A tyrosine on one helix of the target, a short-chain dehydrogenase/reductase (SDR) from Leptotrichia wadei, takes hydrogen bonds from both CDR3 and the framework of the starting nanobody. All structures and outcomes here come from computational prediction, not from experiment.

Target: MYGDIKEQSLNKISDMLHLNVEALTLLSSLYVQDYHNEKDSQLINISSTGGYTIVPNVIIYCATKFYVNAFTEGLALELKQNNAQLKAKVLAPAATKTDFGNVATDKTDFDYDKSYSNYHTSEEMADFLIQLYESDKTVGYINRETFEFDLSDGFFQNAFSSKNNMKF

Starting nanobody: QVQLQESGGGLVQAGGSLRLSCAASGSDYTMDLVGWYRQAPGKQRELLASIRIEGTTKYADSVKDRFTISRDNAKNTVYLQINSLKPEDTAVYYCNSLSFLGEFFIVTYWGQGTQVTVSS

Backbone model:
Amino acid sequence: MYGDIKEQSLNKISDMLHLNVEALTLLSSLYVQDYHNEKDSQLINISSTGGYTIVPNVIIYCATKFYVNAFTEGLALELKQNNAQLKAKVLAPAATKTDFGNVATDKTDFDYDKSYSNYHTSEEMADFLIQLYESDKTVGYINRETFEFDLSDGFFQNAFSSKNNMKF
Amino acid sequence: QVQLQESGGGLVQAGGSLRLSCAASGSDYTMDLVGWYRQAPGKQRELLASIRIEGTTKYADSVKDRFTISRDNAKNTVYLQINSLKPEDTAVYYCNSLSFLGEFFIVTYWGQGTQVTVSS
């Protein structure tokens, strides 16, 4: 969904919310219910660095990716606190030829090379996915300053307990 | 629920070959990225080779010229051809599948493993 809000199709907005928020949440929840105790199992949600940073002209897309990042980091902490076997992780790329172009448009005529100066190939993204999968980190992301892949425990502040929030 | 089943392991003499298979069961399951791993006693599990659904492969340097990963999408099966086997190749061999559910998340499945034993 590229462009200003005043020019956006309401049907495209609705479709993106259903896909990136509702469907992702329901399918993630179903997988957790089935696999929370499965040894070596992982759920890896595909998000974006636009879910950690506000980006002009793609605000709906980025807002849905903020949801994915917060949901997944929260789920990862919940699973760890419950000593579940399942691990939850999020892969937050900047852009790829196959992922961002298909998601940002409802057609295959989007020219990824004309829209972005920096992006990763689908082969590079598969390598990043394997690195995240093999790691003990929660987030695999593209550092926006270096355009390099890196791993992190998570970016959102967490309270670990509602009791901690009540003290302030 | 999806299950992966490895087969094709066994006892083999040094210099020999085996063909390992990883078959997926479950309605409408697609193996988008498959890795073959091994784990020897007392060692960490290592990734040996991977294959994407469109056929792109990658190999660990330790096995690059001896192992070949391939897939038959019609049978929903991935293979690892392991040649010129050495006693240090003795391990349990696992397949792992990373699969998209919908367009935006990946779930993982492991097989139970198949034993490969290489005698000197």

Numbering is sequential along each chain, with no antibody scheme. The tyrosine is the target's Tyr133. Nearby, the binder's CDR3 pairs backbone to backbone with the target strand carrying Gln42, Ile44 and Ile46. Edited residues always belong to the binder, and the residues they touch belong to the target. The starting design is the first lead.

## Variant 1

Arg52 to Leu in CDR2 accompanies Thr108 to Ser in CDR3. Arg52 hydrogen-bonds to Ser122, while Thr108 bonds to Tyr31 and Gln42 and rests against Tyr133. Predicted affinity improves greatly, and this becomes the current lead. Leu52 contacts the target's Phe100, Ser122 and Ala126, and Ser108 bonds to the backbone of Asp40 and Gln42. Better nonpolar packing, an extra backbone partner, or both may be responsible.

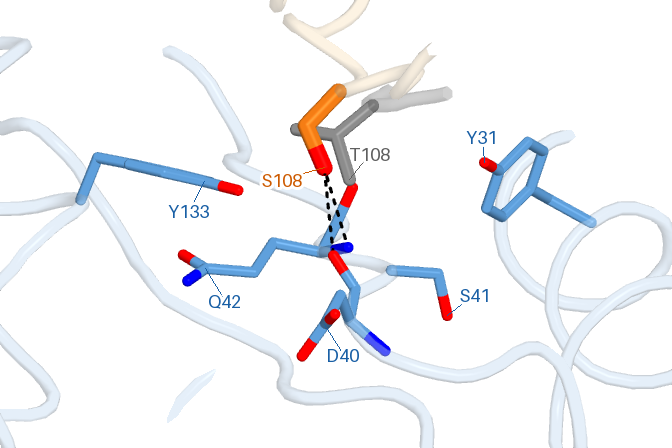
Thr108 to Ser near the target's Asp40, Gln42 and Tyr133, with the old side chain gray, the new one orange and target residues blue. Throughout, dashed lines are the polar contacts of just the one model drawn; the description keeps to bonds found in a majority of the models.

## Variant 2

Phe100 to Met and Ser108 to Arg both lie in CDR3. The binder's Phe100 lies against the target's Ile46, Phe100, Val103 and Ala104; Ser108 bonds to Asp40 and Gln42. The modelled affinity trails that of the current lead by far. No reliable binding geometry emerges, so the lost ring and the bulky arginine remain equal suspects.

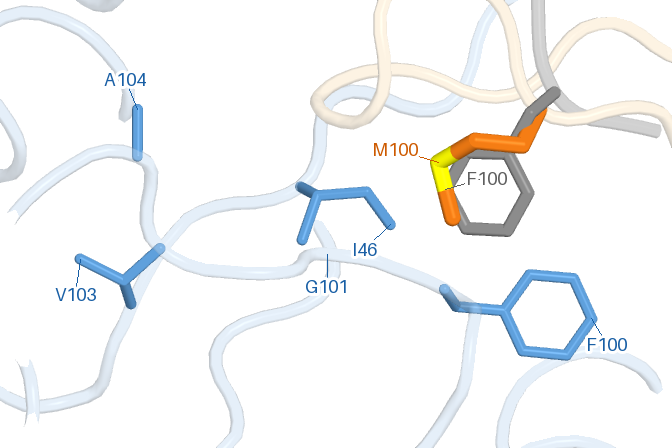
Phe100 to Met beside the target's Ile46, Phe100, Val103 and Ala104.

## Variant 3

Ile106 to Arg changes a CDR3 residue that pairs with the backbone of Ile44 and nestles against Ile46 and Leu129. This sequence is predicted to bind far more loosely. Its placement on the target is uncertain, but burying a charge among aliphatic side chains is probably costly.

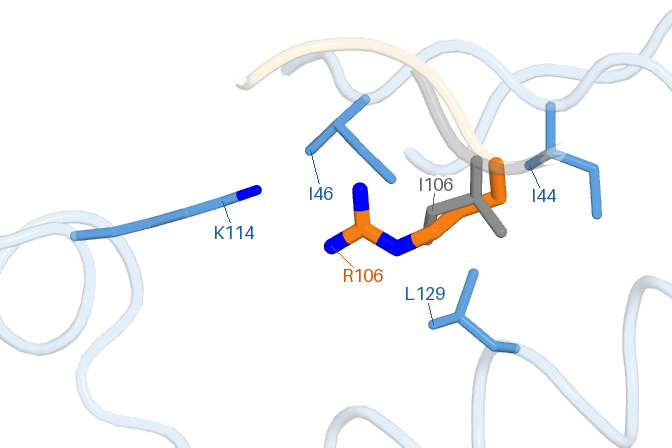
Ile106 to Arg near the target's Ile44, Ile46 and Leu129.

## Variant 4

Val107 to Asn alters the next CDR3 residue, which leans on Tyr31. Computed affinity is sharply reduced. Asn107 still touches Tyr31, though several contacts elsewhere fade. Valine favors an extended strand and a nonpolar neighbor, and asparagine likely serves both roles poorly.

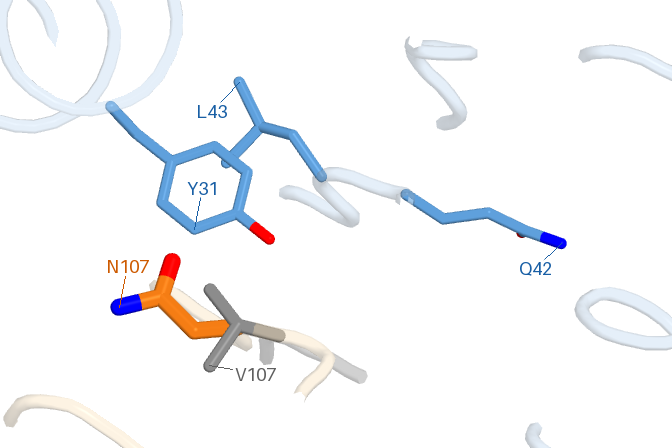
Val107 to Asn beside the target's Tyr31, Gln42 and Leu43.

## Variant 5

Thr56 to Ser in CDR2 joins Phe105 to Ala in CDR3. Thr56 touches Glu123, and Phe105 spreads across Leu27, Ser28, Tyr31, Leu43 and Asn45. The expected affinity exceeds that of the current lead, and both edits carry forward. Ser56 has no consistent partner here, Ala105 keeps only Asn45, and the binder's Val107 now reaches Leu43. Removing the ring may let the loop settle, although neither edit is tested alone.

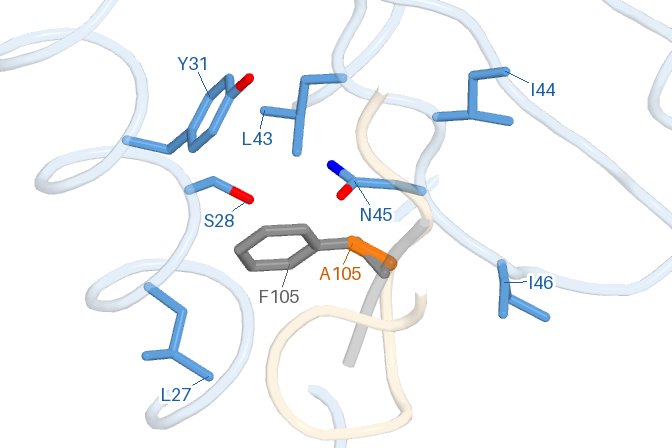
Phe105 to Ala among the target's Leu27, Tyr31, Leu43 and Asn45.

## Variant 6

Leu33 to Ile changes a CDR1 residue seated on Ala126 and Ile130. The sequence is predicted to bind more loosely. Ile33 keeps both partners, but the binder's Leu47 loses Ile130 and its Leu52 loses Ser122. Branching closer to the backbone may shift how this face meets the helix.

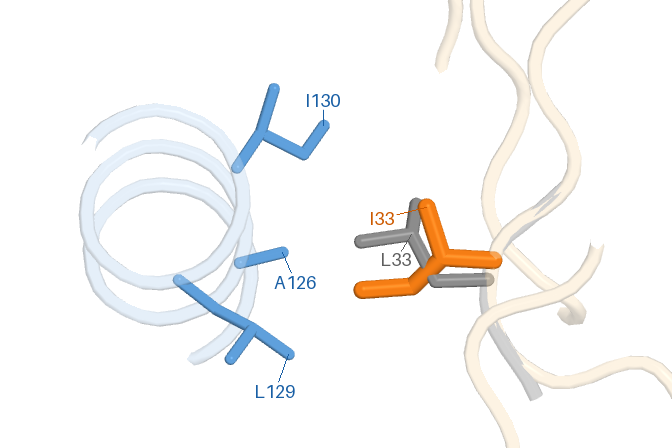
Leu33 to Ile against the target's Ala126 and Ile130.

## Variant 7

Lys58 to Arg, in CDR2, replaces a salt-bridge partner of Asp127. Predicted affinity is essentially unchanged, and the lead stays. Arg58 keeps the bridge and adds some packing, suggesting that either positive side chain serves.

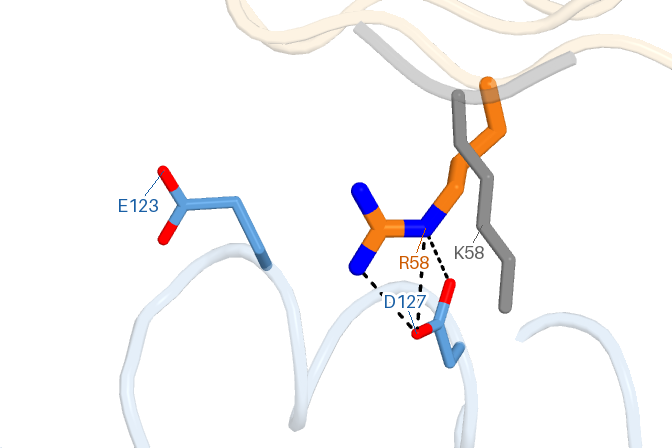
Lys58 to Arg near the target's Glu123 and Asp127.

## Variant 8

Leu33 to Lys comes with Leu101 to His in CDR3. The leucines cover Ala126 and Ile130, and Tyr31, respectively. The computed affinity falls far short of the current lead's. Lys33 retains only Ile130, and His101 shifts to Leu27. Both edits bring polar groups to nonpolar contacts, so either could account for the loss.

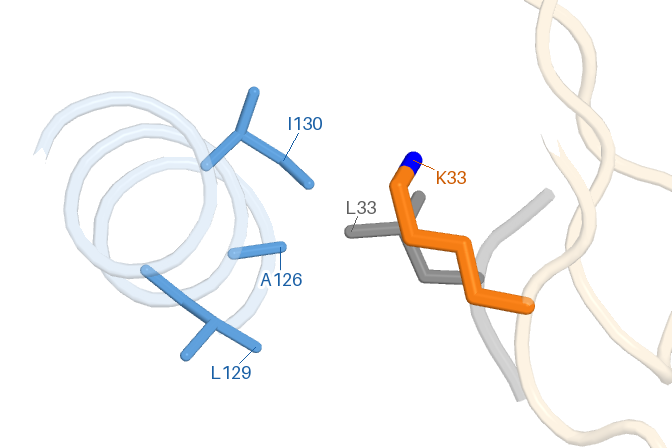
Leu33 to Lys near the target's Ala126 and Ile130.

## Variant 9

Phe104 to Ile and Ser108 to Val are both CDR3 edits. Phe104 touches Leu19 and pairs with the Ile46 backbone; Ser108 bonds to Asp40 and Gln42. The sequence is modelled to bind about as tightly, so neither edit is kept. Ile104 contacts Leu19, Ala23, Leu24 and Leu27, while Val108 gives up the hydroxyl's bonds. Backbone pairing survives at both positions, which may be what matters, or the effects may cancel.

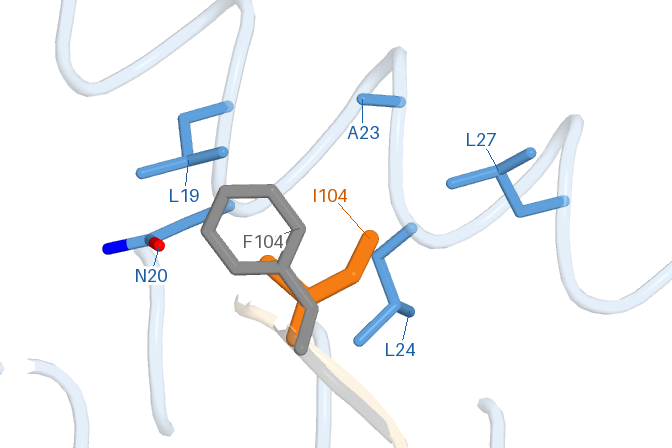
Phe104 to Ile beside the target's Leu19, Ala23, Leu24 and Leu27.

## Variant 10

Leu33 to Ser is combined with Leu101 to Thr, removing the leucines on Ala126 and Ile130 and on Tyr31. Expected affinity drops steeply. Ser33 only grazes Ile130, and Thr101 only brushes Leu27. These short polar side chains probably leave nonpolar surface uncovered, with each edit's share unknown.

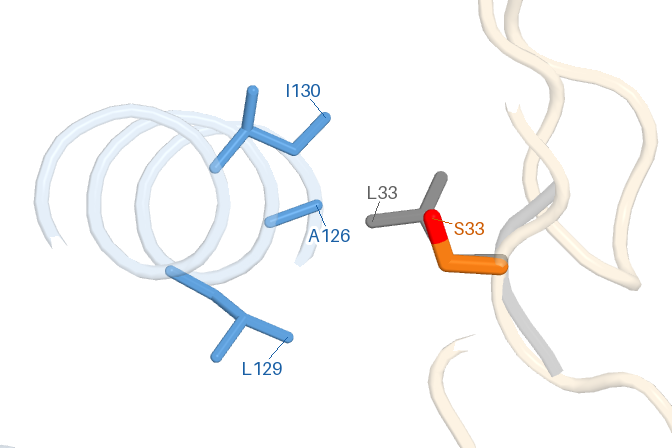
Leu33 to Ser near the target's Ala126 and Ile130.

## Variant 11

Leu33 to Pro accompanies Glu54 to Gly in CDR2. Leu33 sits on Ala126 and Ile130, whereas Glu54 scarcely reaches Ser122. The predicted affinity lies far below the current lead's. Pro33 holds only Ile130, and Gly54 has no lasting contact. The binder's Leu47 and Leu52 lose the same contacts as with every other replacement at 33, which implicates proline without clearing glycine.

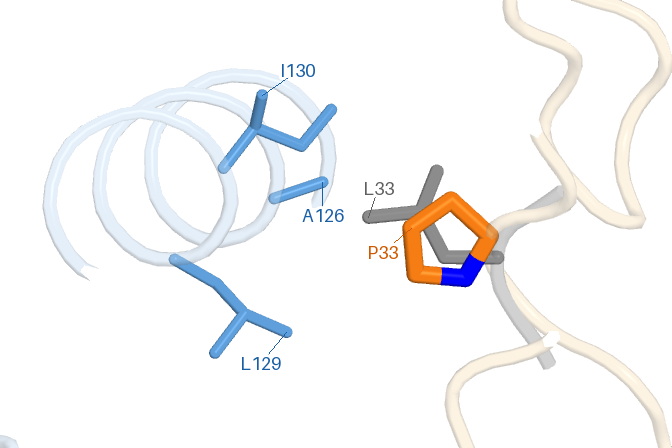
Leu33 to Pro near the target's Ala126 and Ile130.

## Variant 12

Ser108 to Gly removes a side chain that bonds to the Asp40 and Gln42 backbone and touches Tyr133. The sequence is predicted to bind more tightly and becomes the current lead. Gly108 makes only glancing contacts, but the binder's Asn96 now packs against Tyr133 and hydrogen-bonds to it. Extra room or flexibility may let CDR3 fit the tyrosine better.

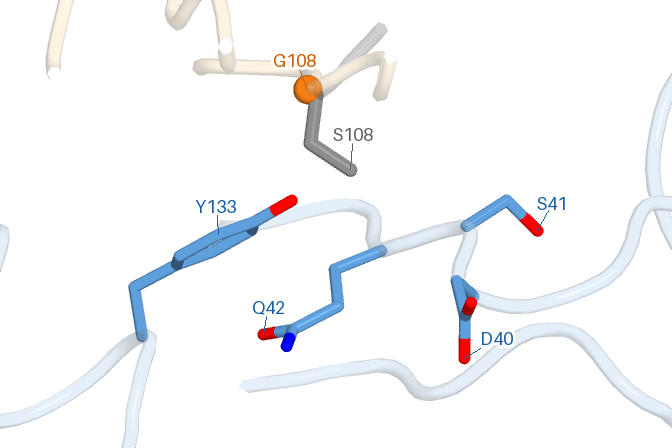
Ser108 to Gly near the target's Asp40, Gln42 and Tyr133.

## Variant 13

Phe104 to Trp enlarges a ring that now contacts Leu19, Ala23, Leu24 and Leu27. Modelled affinity is about the same, and phenylalanine stays. Trp104 keeps those partners and adds a hydrogen bond to the Leu19 backbone. The patch seems to accept a larger ring without rewarding it.

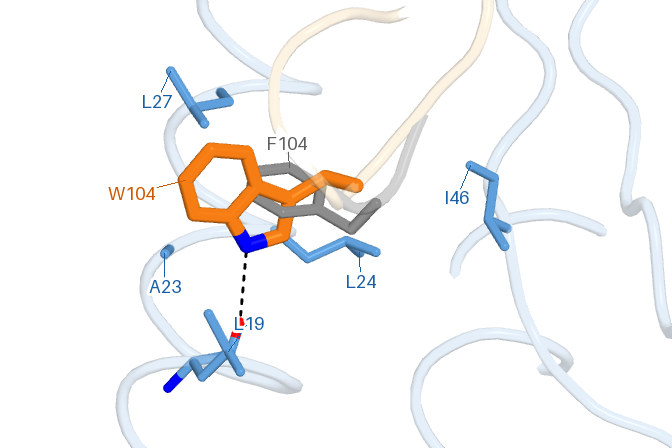
Phe104 to Trp against the target's Leu19, Ala23, Leu24 and Leu27.

## Variant 14

Glu54 to Gln is paired with Gly108 to Lys. Glu54 sits near the like-charged Glu123, and Gly108 skims Tyr31, Gln42 and Tyr133. The expected affinity trails the current lead's by a wide margin. Gln54 removes the charge conflict and grazes Ser122. Lys108 pairs with Gln42 and presses on Tyr133, which the binder's Asn96 and Leu98 no longer reach. Crowding by lysine is plausible, though it is not isolated.

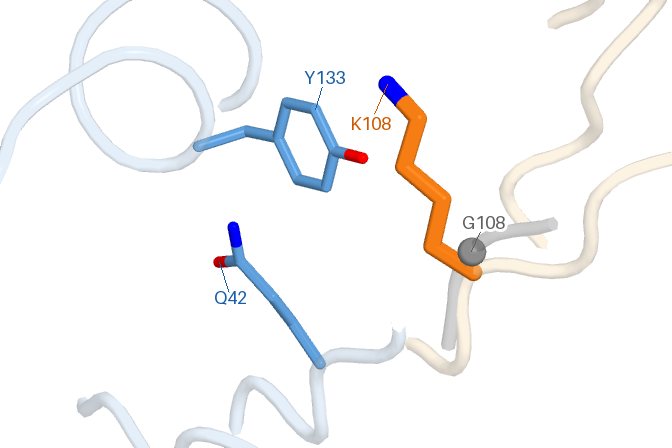
Gly108 to Lys beside the target's Gln42 and Tyr133.

## Variant 15

Phe104 to Ala comes with Val107 to Leu. Phe104 covers the patch from Leu19 to Leu27, and Val107 touches Tyr31 and Leu43. The sequence is computed to bind much more loosely. Ala104 keeps only its backbone bond to Ile46, and Leu107 loses Leu43. The vacated patch is a likely cause, but the leucine may contribute.

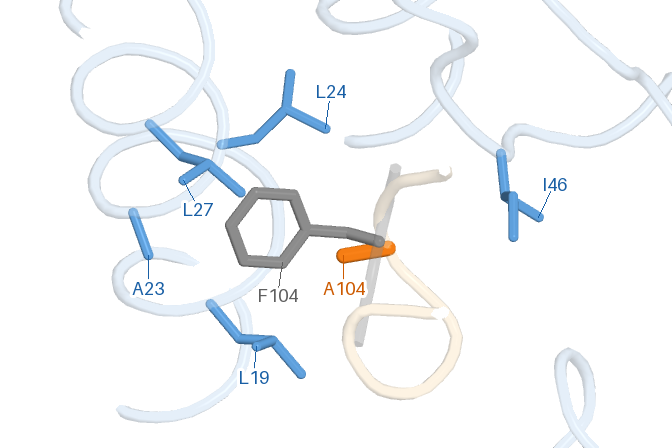
Phe104 to Ala near the target's Leu19, Ala23, Leu24, Leu27 and Ile46.

## Variant 16

Phe104 to Leu joins Ile106 to Val. Phe104 covers the same patch, and Ile106 rests on Ile46 and Leu129. Predicted affinity is effectively unchanged, so the lead stands. Both new residues preserve their predecessors' packing partners and backbone bonds, which probably explains the tolerance.

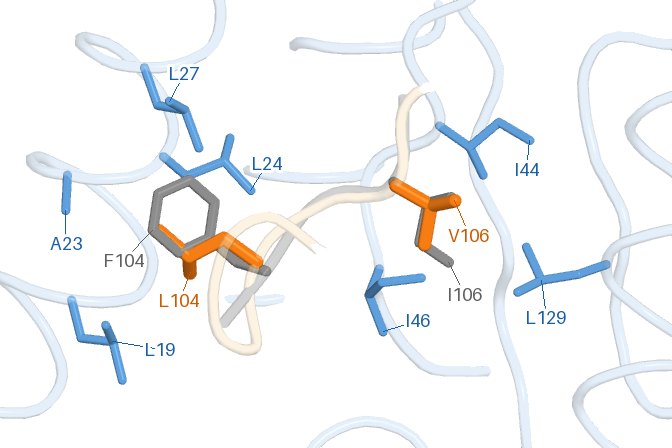
Phe104 to Leu and Ile106 to Val among the target's Leu19, Leu27, Ile46 and Leu129.

## The final design

Variant 12 is the best overall, with a confidently modelled interface and far higher predicted affinity than the start. Its net edits are Arg52 to Leu, Thr56 to Ser, Phe105 to Ala and Thr108 to Gly.

Final nanobody: QVQLQESGGGLVQAGGSLRLSCAASGSDYTMDLVGWYRQAPGKQRELLASILIEGSTKYADSVKDRFTISRDNAKNTVYLQINSLKPEDTAVYYCNSLSFLGEFAIVGYWGQGTQVTVSS

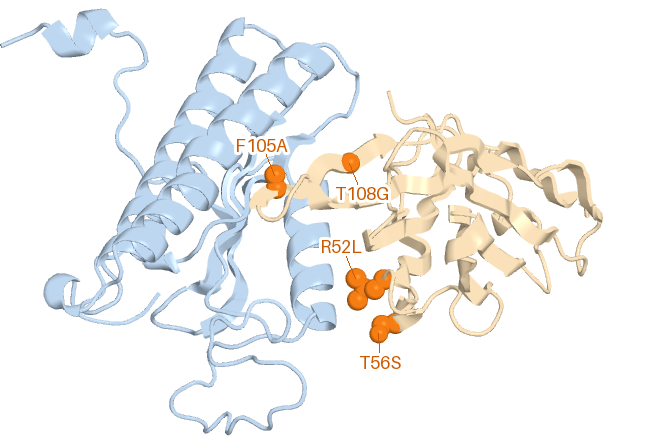
The whole final complex, with the target pale blue, the binder pale orange and side chains that differ from the start as orange spheres.

## What this target wants

The predictions favor a CDR3 that pairs with the target's strand at Ile44 and Ile46 and presents nonpolar side chains on either side. Binder position 104 suits a sizeable hydrophobic residue over the target's Leu19 to Leu27 patch, 106 suits isoleucine or valine, and 107 suits valine. Small residues fit in between and alongside: alanine at 105, seen only with Ser56, and glycine at 108, which leaves the target's Tyr133 accessible to the binder's Asn96.

Against the target helix bearing Ala126, Asp127 and Ile130, the favored binder has leucine at 33 and lysine or arginine at 58. Its Leu52, Phe100 and Leu101 are worth keeping, though each is assessed only alongside another edit.

The predictions disfavor arginine at 106, asparagine at 107 and even the conservative isoleucine at 33. Paired edits also caution against polar residues or proline at 33, alanine at 104, and long positive side chains at 108.